# Designing a nanobody against a stress-response A/B barrel domain-containing protein from Pleurotus ostreatus

Target sequence: MTYIHFALSKFKPEVDAAAKDAIFQKAGELVKQLDVPGLIRVHAGPPADPTYAGGYEFALTAEFEDIRGFQAYLPHPAHIKLLKLTKGLTIPSSLISYQIDTSKKVAAKL

Starting nanobody, numbered sequentially rather than by an antibody scheme: DVQLQASGGGSVQAGGSLRLSCVASQNVSSFITLGWYRQVPGSQRERVALILLDFTLYAGSVEGRFTISRDNAKNSIYLQMNNLKPEDSAVYYCRAGRGKAYWGQGTQVTVSS

Here is the predicted structure of the unmutated complex.
């Protein structure tokens, strides 16, 4: 039984290909720094196939043993840096934050 | 139109240091990316170091030896290159990005054994 978090965003038009490449390299470094108790796996990246991605270009998914892992993730310094990395470069109204709790009722969003 | 002027290249023995400078004609804080790329003849330009907003990134081959920085008051970016190796020999280019990319002219770095 797990608690699964998804975050998706669209980049602003002024974010060019070189900036996107740098964003994903830095995001990859930051997710490796998430030493959160109960974190099972985490990935961040662009869509493998953008055709049906609805214009979304950044996605992060993180799976935890339970909601307590997610709660510890939220203030974690690497997560705060991920938020800073994306905040100025994505369209704020595009943000999707979505959680699945496979053990019980759906937990609150971010 | 943004103009970038790179300087600081030269010849140095392995283990030595150089500091590259790049002066922009506009405020460097207005760019999403500021960086240094390098190129050897016959190869593509490769990213060496980049400032992405407040974050820095480095090529694995230079991490721990090179430091990128900027000085907003001087509209400049810098590359401090320490413990230079022969494989660091290349033409170095500064780049600034905001929707479009702007490139400086190259400055040659030559590291001899």
């Amino acid at each position: 039984m797990t608690y699964i978090h998804f975050a998706l965003s669209k980049f602003k038009p002024e974010v060019d290909a070189a900036a996107k490449d740098a964003i994903f390299q830095k995001a990859g470094e930051l997710v490796k720094q998430l030493d959160v108790p109960g974190l099972i796996r985490v990935h961040a990246g662009p869509p493998a196939d953008p055709t049906y991605a609805g214009g979304y270009e950044f996605a992060l998914t993180a799976e935890f043993e339970d909601i307590r892992g997610f709660q510890a993730y939220l203030p974690h310094p690497a997560h705060i840096k991920l938020l800073k990395l994306t905040k100025g470069l994505t369209i704020p109204s595009s943000l999707i934050s979505y959680q699945i709790d496979t053990s019980k009722k759906v937990a609150a969003k971010l | 139109d943004v103009q970038l002027q790179a300087s600081g290249g030269g010849s140095v023995q392995a283990g030595g240091s150089l500091r590259l400078s790049c002066v922009a004609s506009q405020n460097v804080s207005s760019f999403i990316t500021l960086g240094w790329y390098r190129q050897v003849p016959g190869s593509q330009r490769e990213r060496v170091a980049l400032i992405l907003l407040d974050f820095t990134l480095y090529a694995g081959s230079v991490e721990g030896r090179f430091t990128i920085s900027r000085d907003n008051a001087k509209n400049s970016i810098y590359l401090q290159m320490n413990n230079l190796k022969p494989e660091d020999s290349a033409v170095y280019y500064c780049r600034a990005g905001r929707g479009k990319a702007y490139w400086g002219q190259g400055t040659q770095v030559t590291v001899s054994s």

Every structure and binding outcome here is computed, and none is measured.

## Trial 1

What happens on changing leucine 52 to asparagine and leucine 57 to asparagine, both in the binder's CDR2?

Predicted binding is much weaker. Leu52 lies against the target's Ala19, Ala22 and Ile23, and Leu57 against its Ala22, Gln25 and Lys26. The variant cannot be placed reliably, probably because polar amides suit this largely nonpolar helix face poorly.

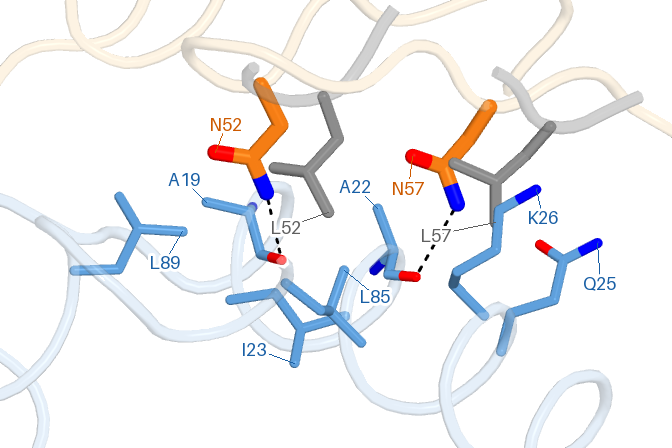
Asparagines at 52 and 57 near Ala19, Ala22, Ile23 and Lys26, with old side chains gray, new ones orange and target residues blue. These views use one predicted model apiece and draw its polar contacts as dashes; the discussion ignores those that don't recur across predictions.

## Trial 2

How does the binder fare with leucine 50 to methionine and leucine 57 to aspartate in CDR2?

It is far less likely to bind, by the model, which finds no dependable placement. Leu50 only grazes the target's Ala22, whereas Leu57 covers Ala22, Gln25 and Lys26. Burying a charge at 57 is the likelier problem, though the substitutions are not separated.

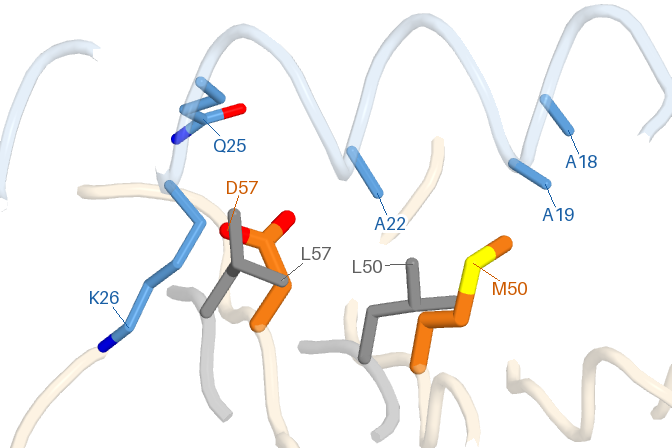
Leucine 50 to methionine and leucine 57 to aspartate, near target Ala22, Gln25 and Lys26.

## Trial 3

What follows from leucine 57 to tyrosine in CDR2, with glycine 99 to tyrosine in CDR3?

The modelled interface deteriorates. Tyr99 keeps the backbone hydrogen bond to the target's Glu14 and adds contact with Pro13, but Tyr57 loses the target's Gln25. The binder's Thr56 also loses its backbone hydrogen bond to the target's Lys26, and Ile32 and Phe55 shed contacts, suggesting that the added bulk shifts the loops.

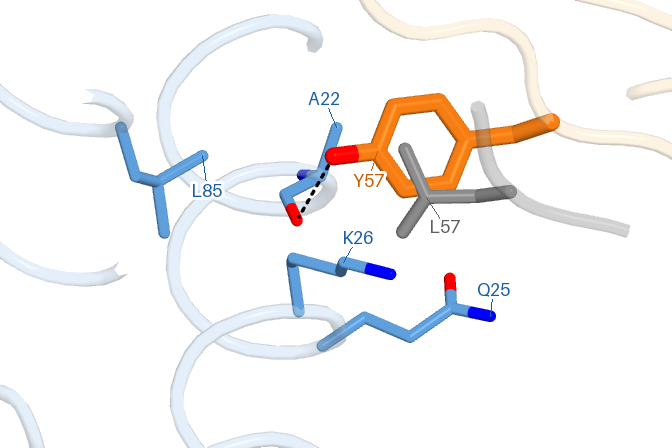
Leucine 57 to tyrosine, beside target Ala22, Gln25 and Lys26.

## Trial 4

What is the effect of leucine 57 to valine in CDR2 and glycine 97 to alanine in CDR3?

The design is a better predicted binder and becomes the baseline. Val57 keeps the target's Ala22 and Lys26 but not Gln25, and Ala97 brushes its Asp16, where glycine made no lasting contact. The binder's Leu52 and Leu53 now reach the target's Leu89 and Gly88, respectively. A compact valine may let CDR2 settle better, or alanine may steady CDR3, even though binder Glu63 approaches the similarly charged target Glu29.

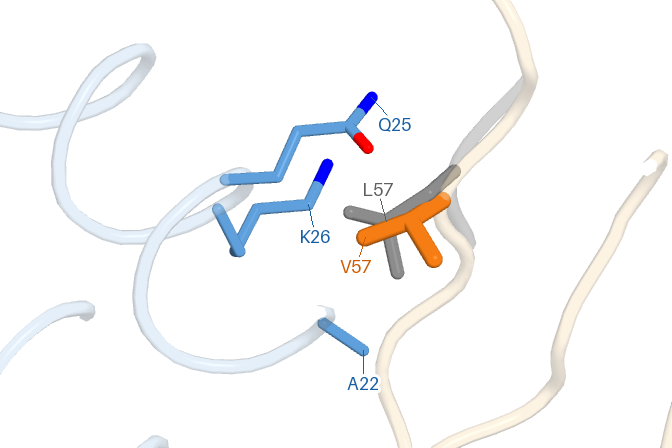
Leucine 57 to valine, beside target Ala22, Gln25 and Lys26.

## Trial 5

What does isoleucine 32 to glutamate do in CDR1?

It makes predicted binding much weaker. Ile32 rests against the target's Glu14. Glu32 still touches that residue but sets one negative charge beside another, so repulsion and the loss of a nonpolar side chain are the likely causes.

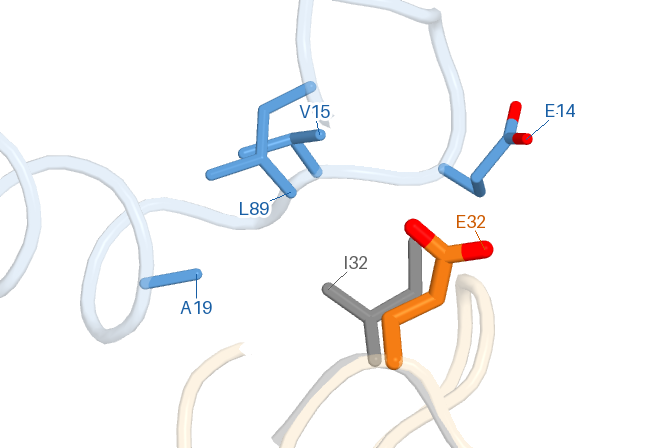
Isoleucine 32 to glutamate, near target Glu14, Val15 and Leu89.

## Trial 6

How do phenylalanine 55 to tyrosine in CDR2 and glycine 99 to aspartate in CDR3 play out?

The modelled interface deteriorates sharply. Phe55 sits among the target's Lys26, Lys81, Lys84 and Leu85. Tyr55 hydrogen-bonds to the Lys81 backbone but gives up nonpolar contact with Lys81 and Lys84. Asp99 loses the backbone bond to the target's Glu14, perhaps through repulsion. Either change could be responsible.

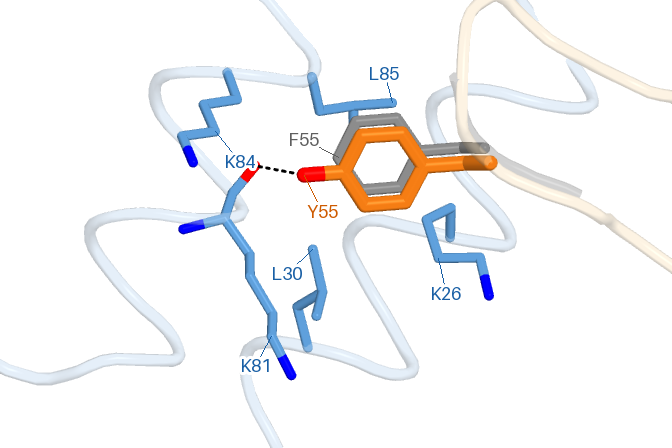
Phenylalanine 55 to tyrosine, among target Lys26, Lys81, Lys84 and Leu85.

## Trial 7

What comes of leucine 53 to lysine and threonine 56 to serine, both in CDR2?

Predicted binding is essentially unchanged, and the baseline stays. Lys53 keeps leucine's contact with the target's Leu89, drops Gly88 and hydrogen-bonds to the backbone of Lys84 and Lys87. Ser56 preserves the backbone bond to the target's Lys26. The gains may be offset elsewhere: binder Arg47 loses a salt bridge to target Asp21, and binder Leu52 leaves target Ala22.

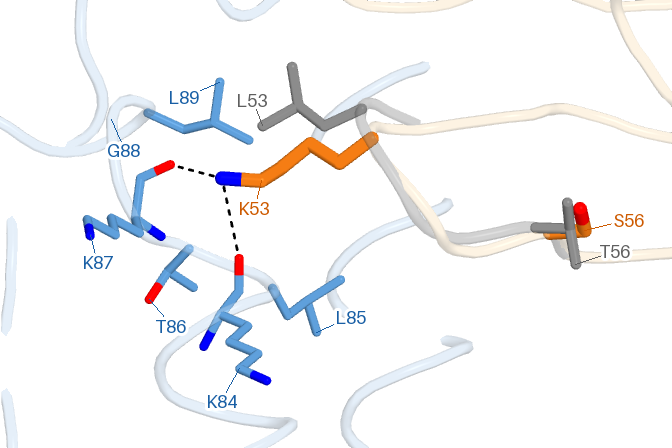
Leucine 53 to lysine and threonine 56 to serine, with target Lys84, Lys87 and Leu89.

## Trial 8

How does CDR2 respond to leucine 53 to phenylalanine and valine 57 to phenylalanine?

The result is a far poorer predicted binder. Phe53 keeps the target's Leu89 but loses Gly88, while Phe57 touches its Ala22, Gln25 and Lys26. The binder's Leu52 comes off the target's Ala19 and Ala22, and Arg47 loses its salt bridge. The rings may prop the loop away from the helix.

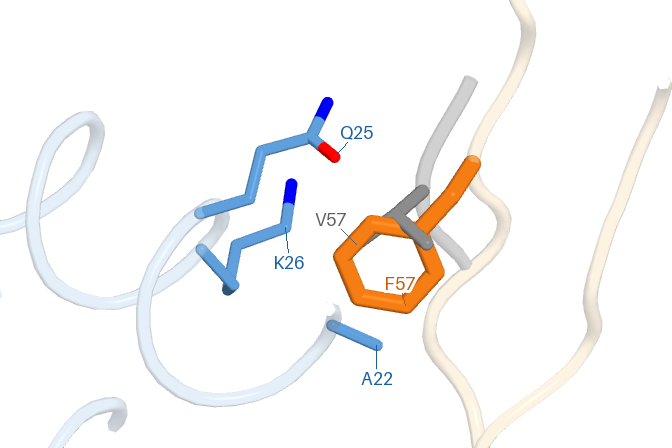
Valine 57 to phenylalanine, beside target Ala22, Gln25 and Lys26.

## Trial 9

What if CDR2 takes leucine 52 to arginine and phenylalanine 55 to tyrosine?

Binding becomes far less likely, by the model, and no trustworthy complex emerges. Leu52 is surrounded by the target's Ala19, Ala22, Ile23 and Leu89, a nonpolar patch that probably cannot accommodate a long, charged arginine. Tyr55, also present in trial 6, may contribute.

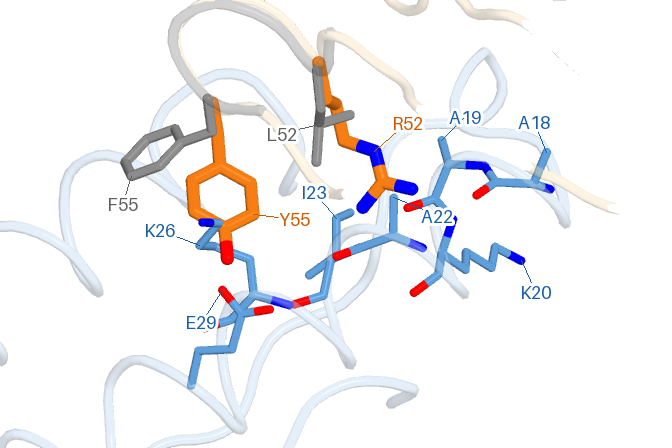
Leucine 52 to arginine and phenylalanine 55 to tyrosine, overlaid on the baseline's pose near target Ala19, Ala22, Ile23 and Lys26.

## Trial 10

What is the outcome of leucine 52 to isoleucine and aspartate 54 to glutamate in CDR2?

Predicted binding is stronger, and this becomes the baseline. Ile52 touches the same target residues as leucine: Ala19, Ala22, Ile23 and Leu89. Glu54 just reaches the target's Lys84, which aspartate did not, and binder Val57 adds contact with target Gln25. A snugger shape at 52 or a longer acidic side chain near lysine could explain the gain.

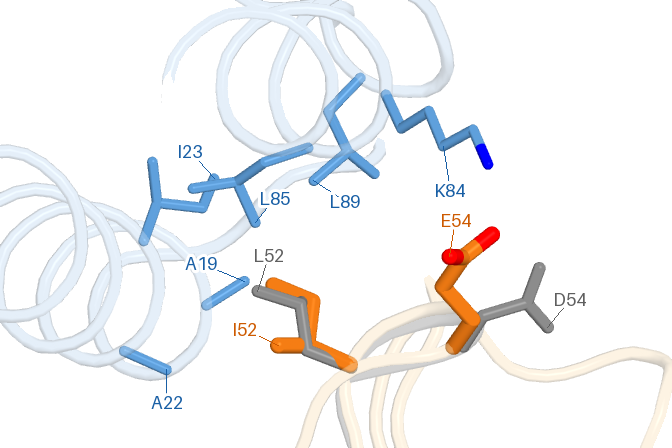
Leucine 52 to isoleucine and aspartate 54 to glutamate, near target Ala19, Ile23, Lys84 and Leu89.

## Trial 11

Where do isoleucine 52 to leucine and valine 57 to threonine in CDR2 leave the design?

They leave it a much poorer predicted binder. Both positions keep their target partners, so the contacts do not explain the drop. Threonine resembles valine in shape but swaps a methyl for a hydroxyl, which may be costly against the target's Ala22. Reverting position 52 may also count.

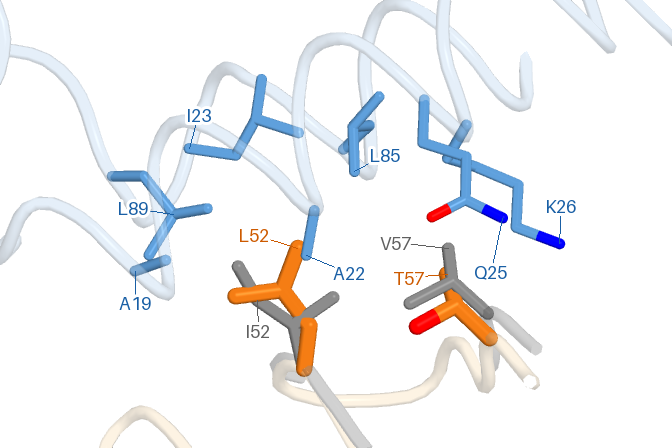
Isoleucine 52 to leucine and valine 57 to threonine, along target Ala19, Ala22, Ile23, Gln25 and Lys26.

## Trial 12

What happens in CDR3 with alanine 97 to phenylalanine and arginine 98 to isoleucine?

The modelled interface deteriorates greatly. Phe97 makes fuller contact than alanine with the target's Asp16, but Ile98 loses arginine's contact and salt bridge with its Glu14. The binder's Gly99 loses its backbone bond to that glutamate, and Ile32 leaves the target's Leu89. This acidic loop seems to prefer polar partners to added hydrophobic bulk.

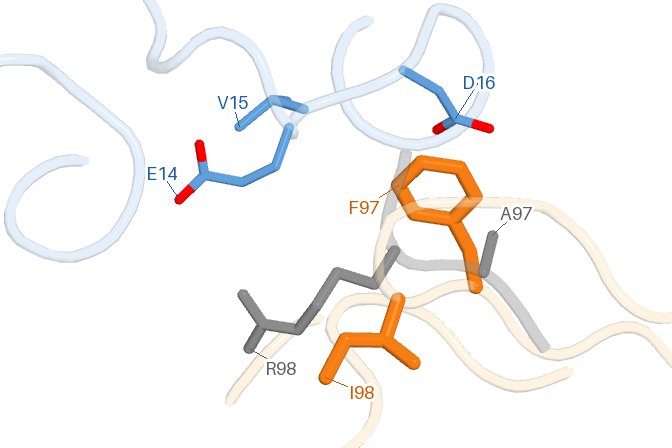
Alanine 97 to phenylalanine and arginine 98 to isoleucine, near target Glu14, Val15 and Asp16.

## Trial 13

How do leucine 53 to phenylalanine and tyrosine 58 to phenylalanine affect CDR2's fit?

The design is less likely to bind, by the model. Position 53 still touches the target's Leu89, and position 58 retains its backbone hydrogen bond to the target's Gln25. The contacts offer no clear reason, although Phe53 also featured in the decline in trial 8.

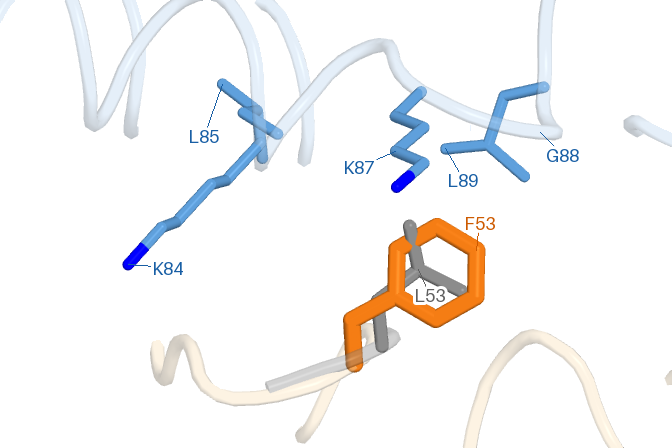
Leucine 53 to phenylalanine, near target Lys84, Lys87 and Leu89.

## Trial 14

What results from threonine 33 to valine in CDR1 and glycine 99 to arginine in CDR3?

Predicted binding is weaker. Val33 keeps contact with the target's Ala19, and Arg99 keeps the backbone bond to its Glu14 without forming a salt bridge. Binder Arg47 gains target Ala22, but binder Ile32 and Ile52 lose target Leu89 and Ala19, respectively, hinting at a less snug fit.

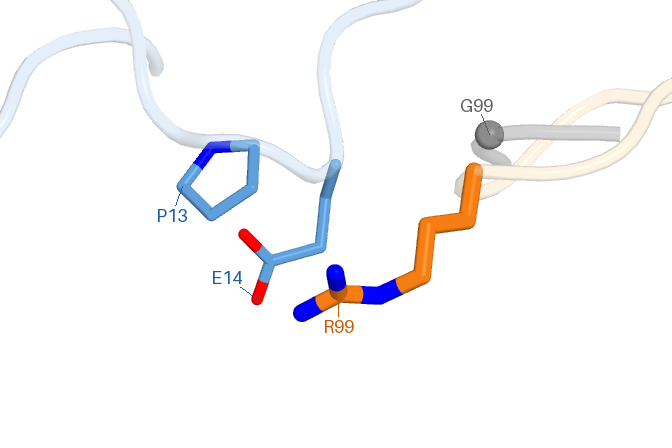
Glycine 99 to arginine, beside target Pro13 and Glu14.

## Trial 15

What about phenylalanine 31 to leucine in CDR1?

The design is about as likely to bind as before, by the model, and the baseline stays. Neither side chain touches the target consistently, which probably explains why the exchange matters little.

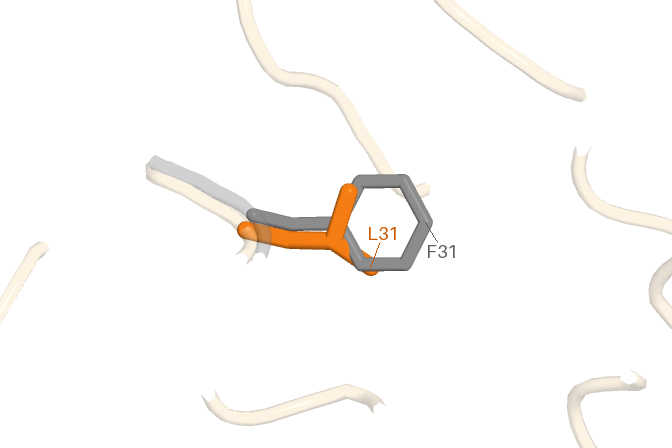
Phenylalanine 31 to leucine, with no target residue near enough to draw.

## Trial 16

What does leucine 53 to asparagine do in CDR2?

The modelled interface improves, and the substitution joins the baseline. Leucine's contact with the target's Leu89 gives way to hydrogen bonds with the backbone of Lys84, Leu85 and Lys87, at the end of a helix. Binder Glu54 settles against target Lys84, although Ile52 loses the target's Ala22. Lysine formed similar bonds in trial 7 without a net gain, so a short, neutral amide may fit this spot better.

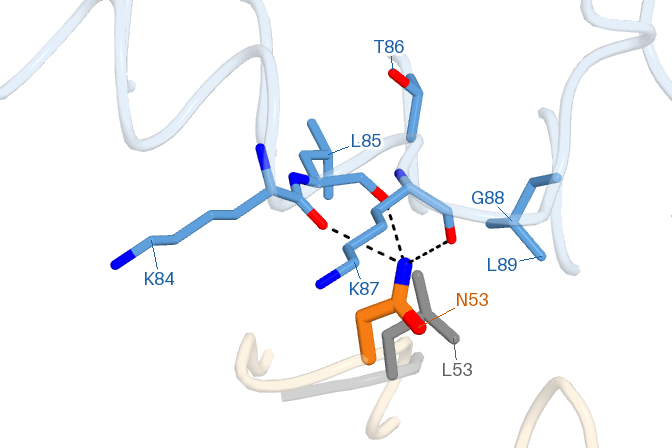
Leucine 53 to asparagine, beside target Lys84, Leu85, Lys87 and Leu89.

## Trial 17

How does phenylalanine 55 to tryptophan in CDR2 turn out?

Predicted binding is far weaker. Trp55 keeps the target's Lys26, Lys81 and Leu85 but loses Lys84, as tyrosine did in trial 6. With no other substitution involved, the result suggests that this space between helices fits a phenyl ring better than a larger one.

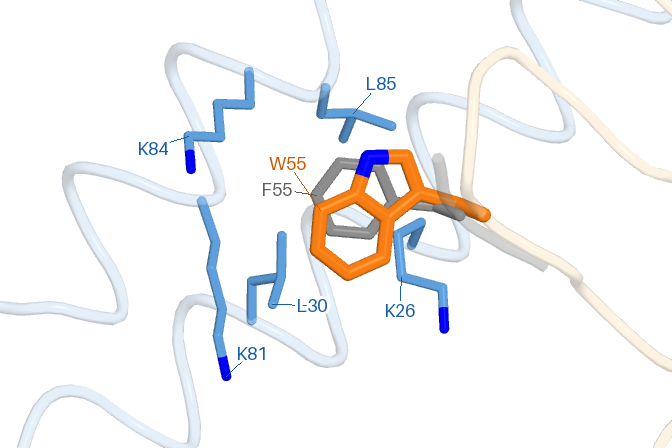
Phenylalanine 55 to tryptophan, among target Lys26, Lys81, Lys84 and Leu85.

## Trial 18

What follows from isoleucine 52 to leucine and asparagine 53 to leucine in CDR2?

The variant is a poorer predicted binder. Leu52 trades the target's Ala19 for Ala22 and Leu85, and Leu53 touches its Leu89 but forfeits asparagine's hydrogen bonds, a likely cost given trial 16. This design differs from that of trial 11 only in having Val57, and its milder decline suggests that threonine did harm there.

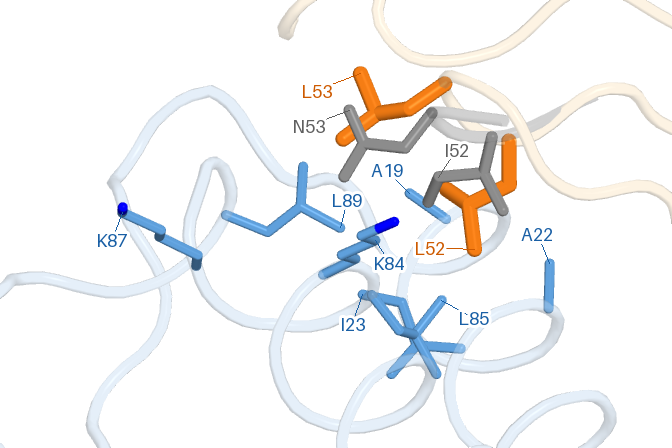
Isoleucine 52 to leucine and asparagine 53 to leucine, near target Ala19, Ile23, Leu85 and Leu89.

## Trial 19

What is the effect of arginine 95 to proline at the base of CDR3?

The binder is less likely to bind, by the model. Arg95 forms a salt bridge with the target's Asp16, whereas Pro95 makes no lasting contact. The lost charge pair is the likely cause, though proline may also distort the backbone.

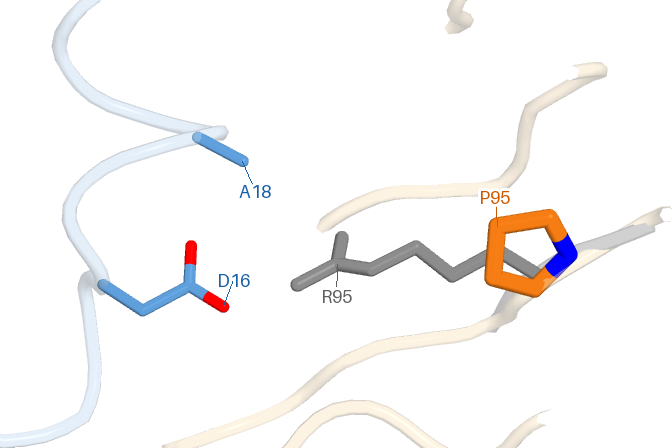
Arginine 95 to proline, near target Asp16 and Ala18.

## The final design

The best design comes from trial 16 and carries Ile52, Asn53, Glu54, Val57 and Ala97. It is a far better predicted binder than the starting nanobody, with a confidently modelled interface.

Final sequence: DVQLQASGGGSVQAGGSLRLSCVASQNVSSFITLGWYRQVPGSQRERVALIINEFTVYAGSVEGRFTISRDNAKNSIYLQMNNLKPEDSAVYYCRAARGKAYWGQGTQVTVSS

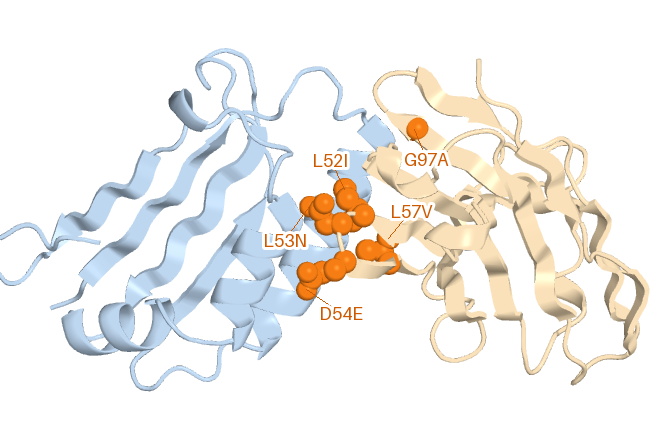
The whole final complex, with the target pale blue, the binder pale orange and side chains that differ from the start as orange spheres.

## What the target wants

The predictions favor compact, nonpolar CDR2 side chains against the target's helix from Ala19 to Lys26: isoleucine at binder position 52 and valine at 57, though each arrived with a second substitution. They favor phenylalanine at 55, among the target's Lys26, Lys81, Lys84 and Leu85, and asparagine at 53 to hydrogen-bond with the backbone at the helix end. Binder Glu54 is compatible with the target's Lys84.

At the target's acidic loop, the predictions favor keeping the binder's Arg95 opposite Asp16, and its Ile32, Arg98 and Gly99 beside Glu14. Binder Arg47 adds polar contacts with target Asp21 and Gln25, while binder positions 56 and 58 supply backbone hydrogen bonds.

The predictions argue against polar or charged side chains at binder positions 52 and 57, aromatic rings at 53 and 57, larger rings at 55, and negative charge next to the target's Glu14.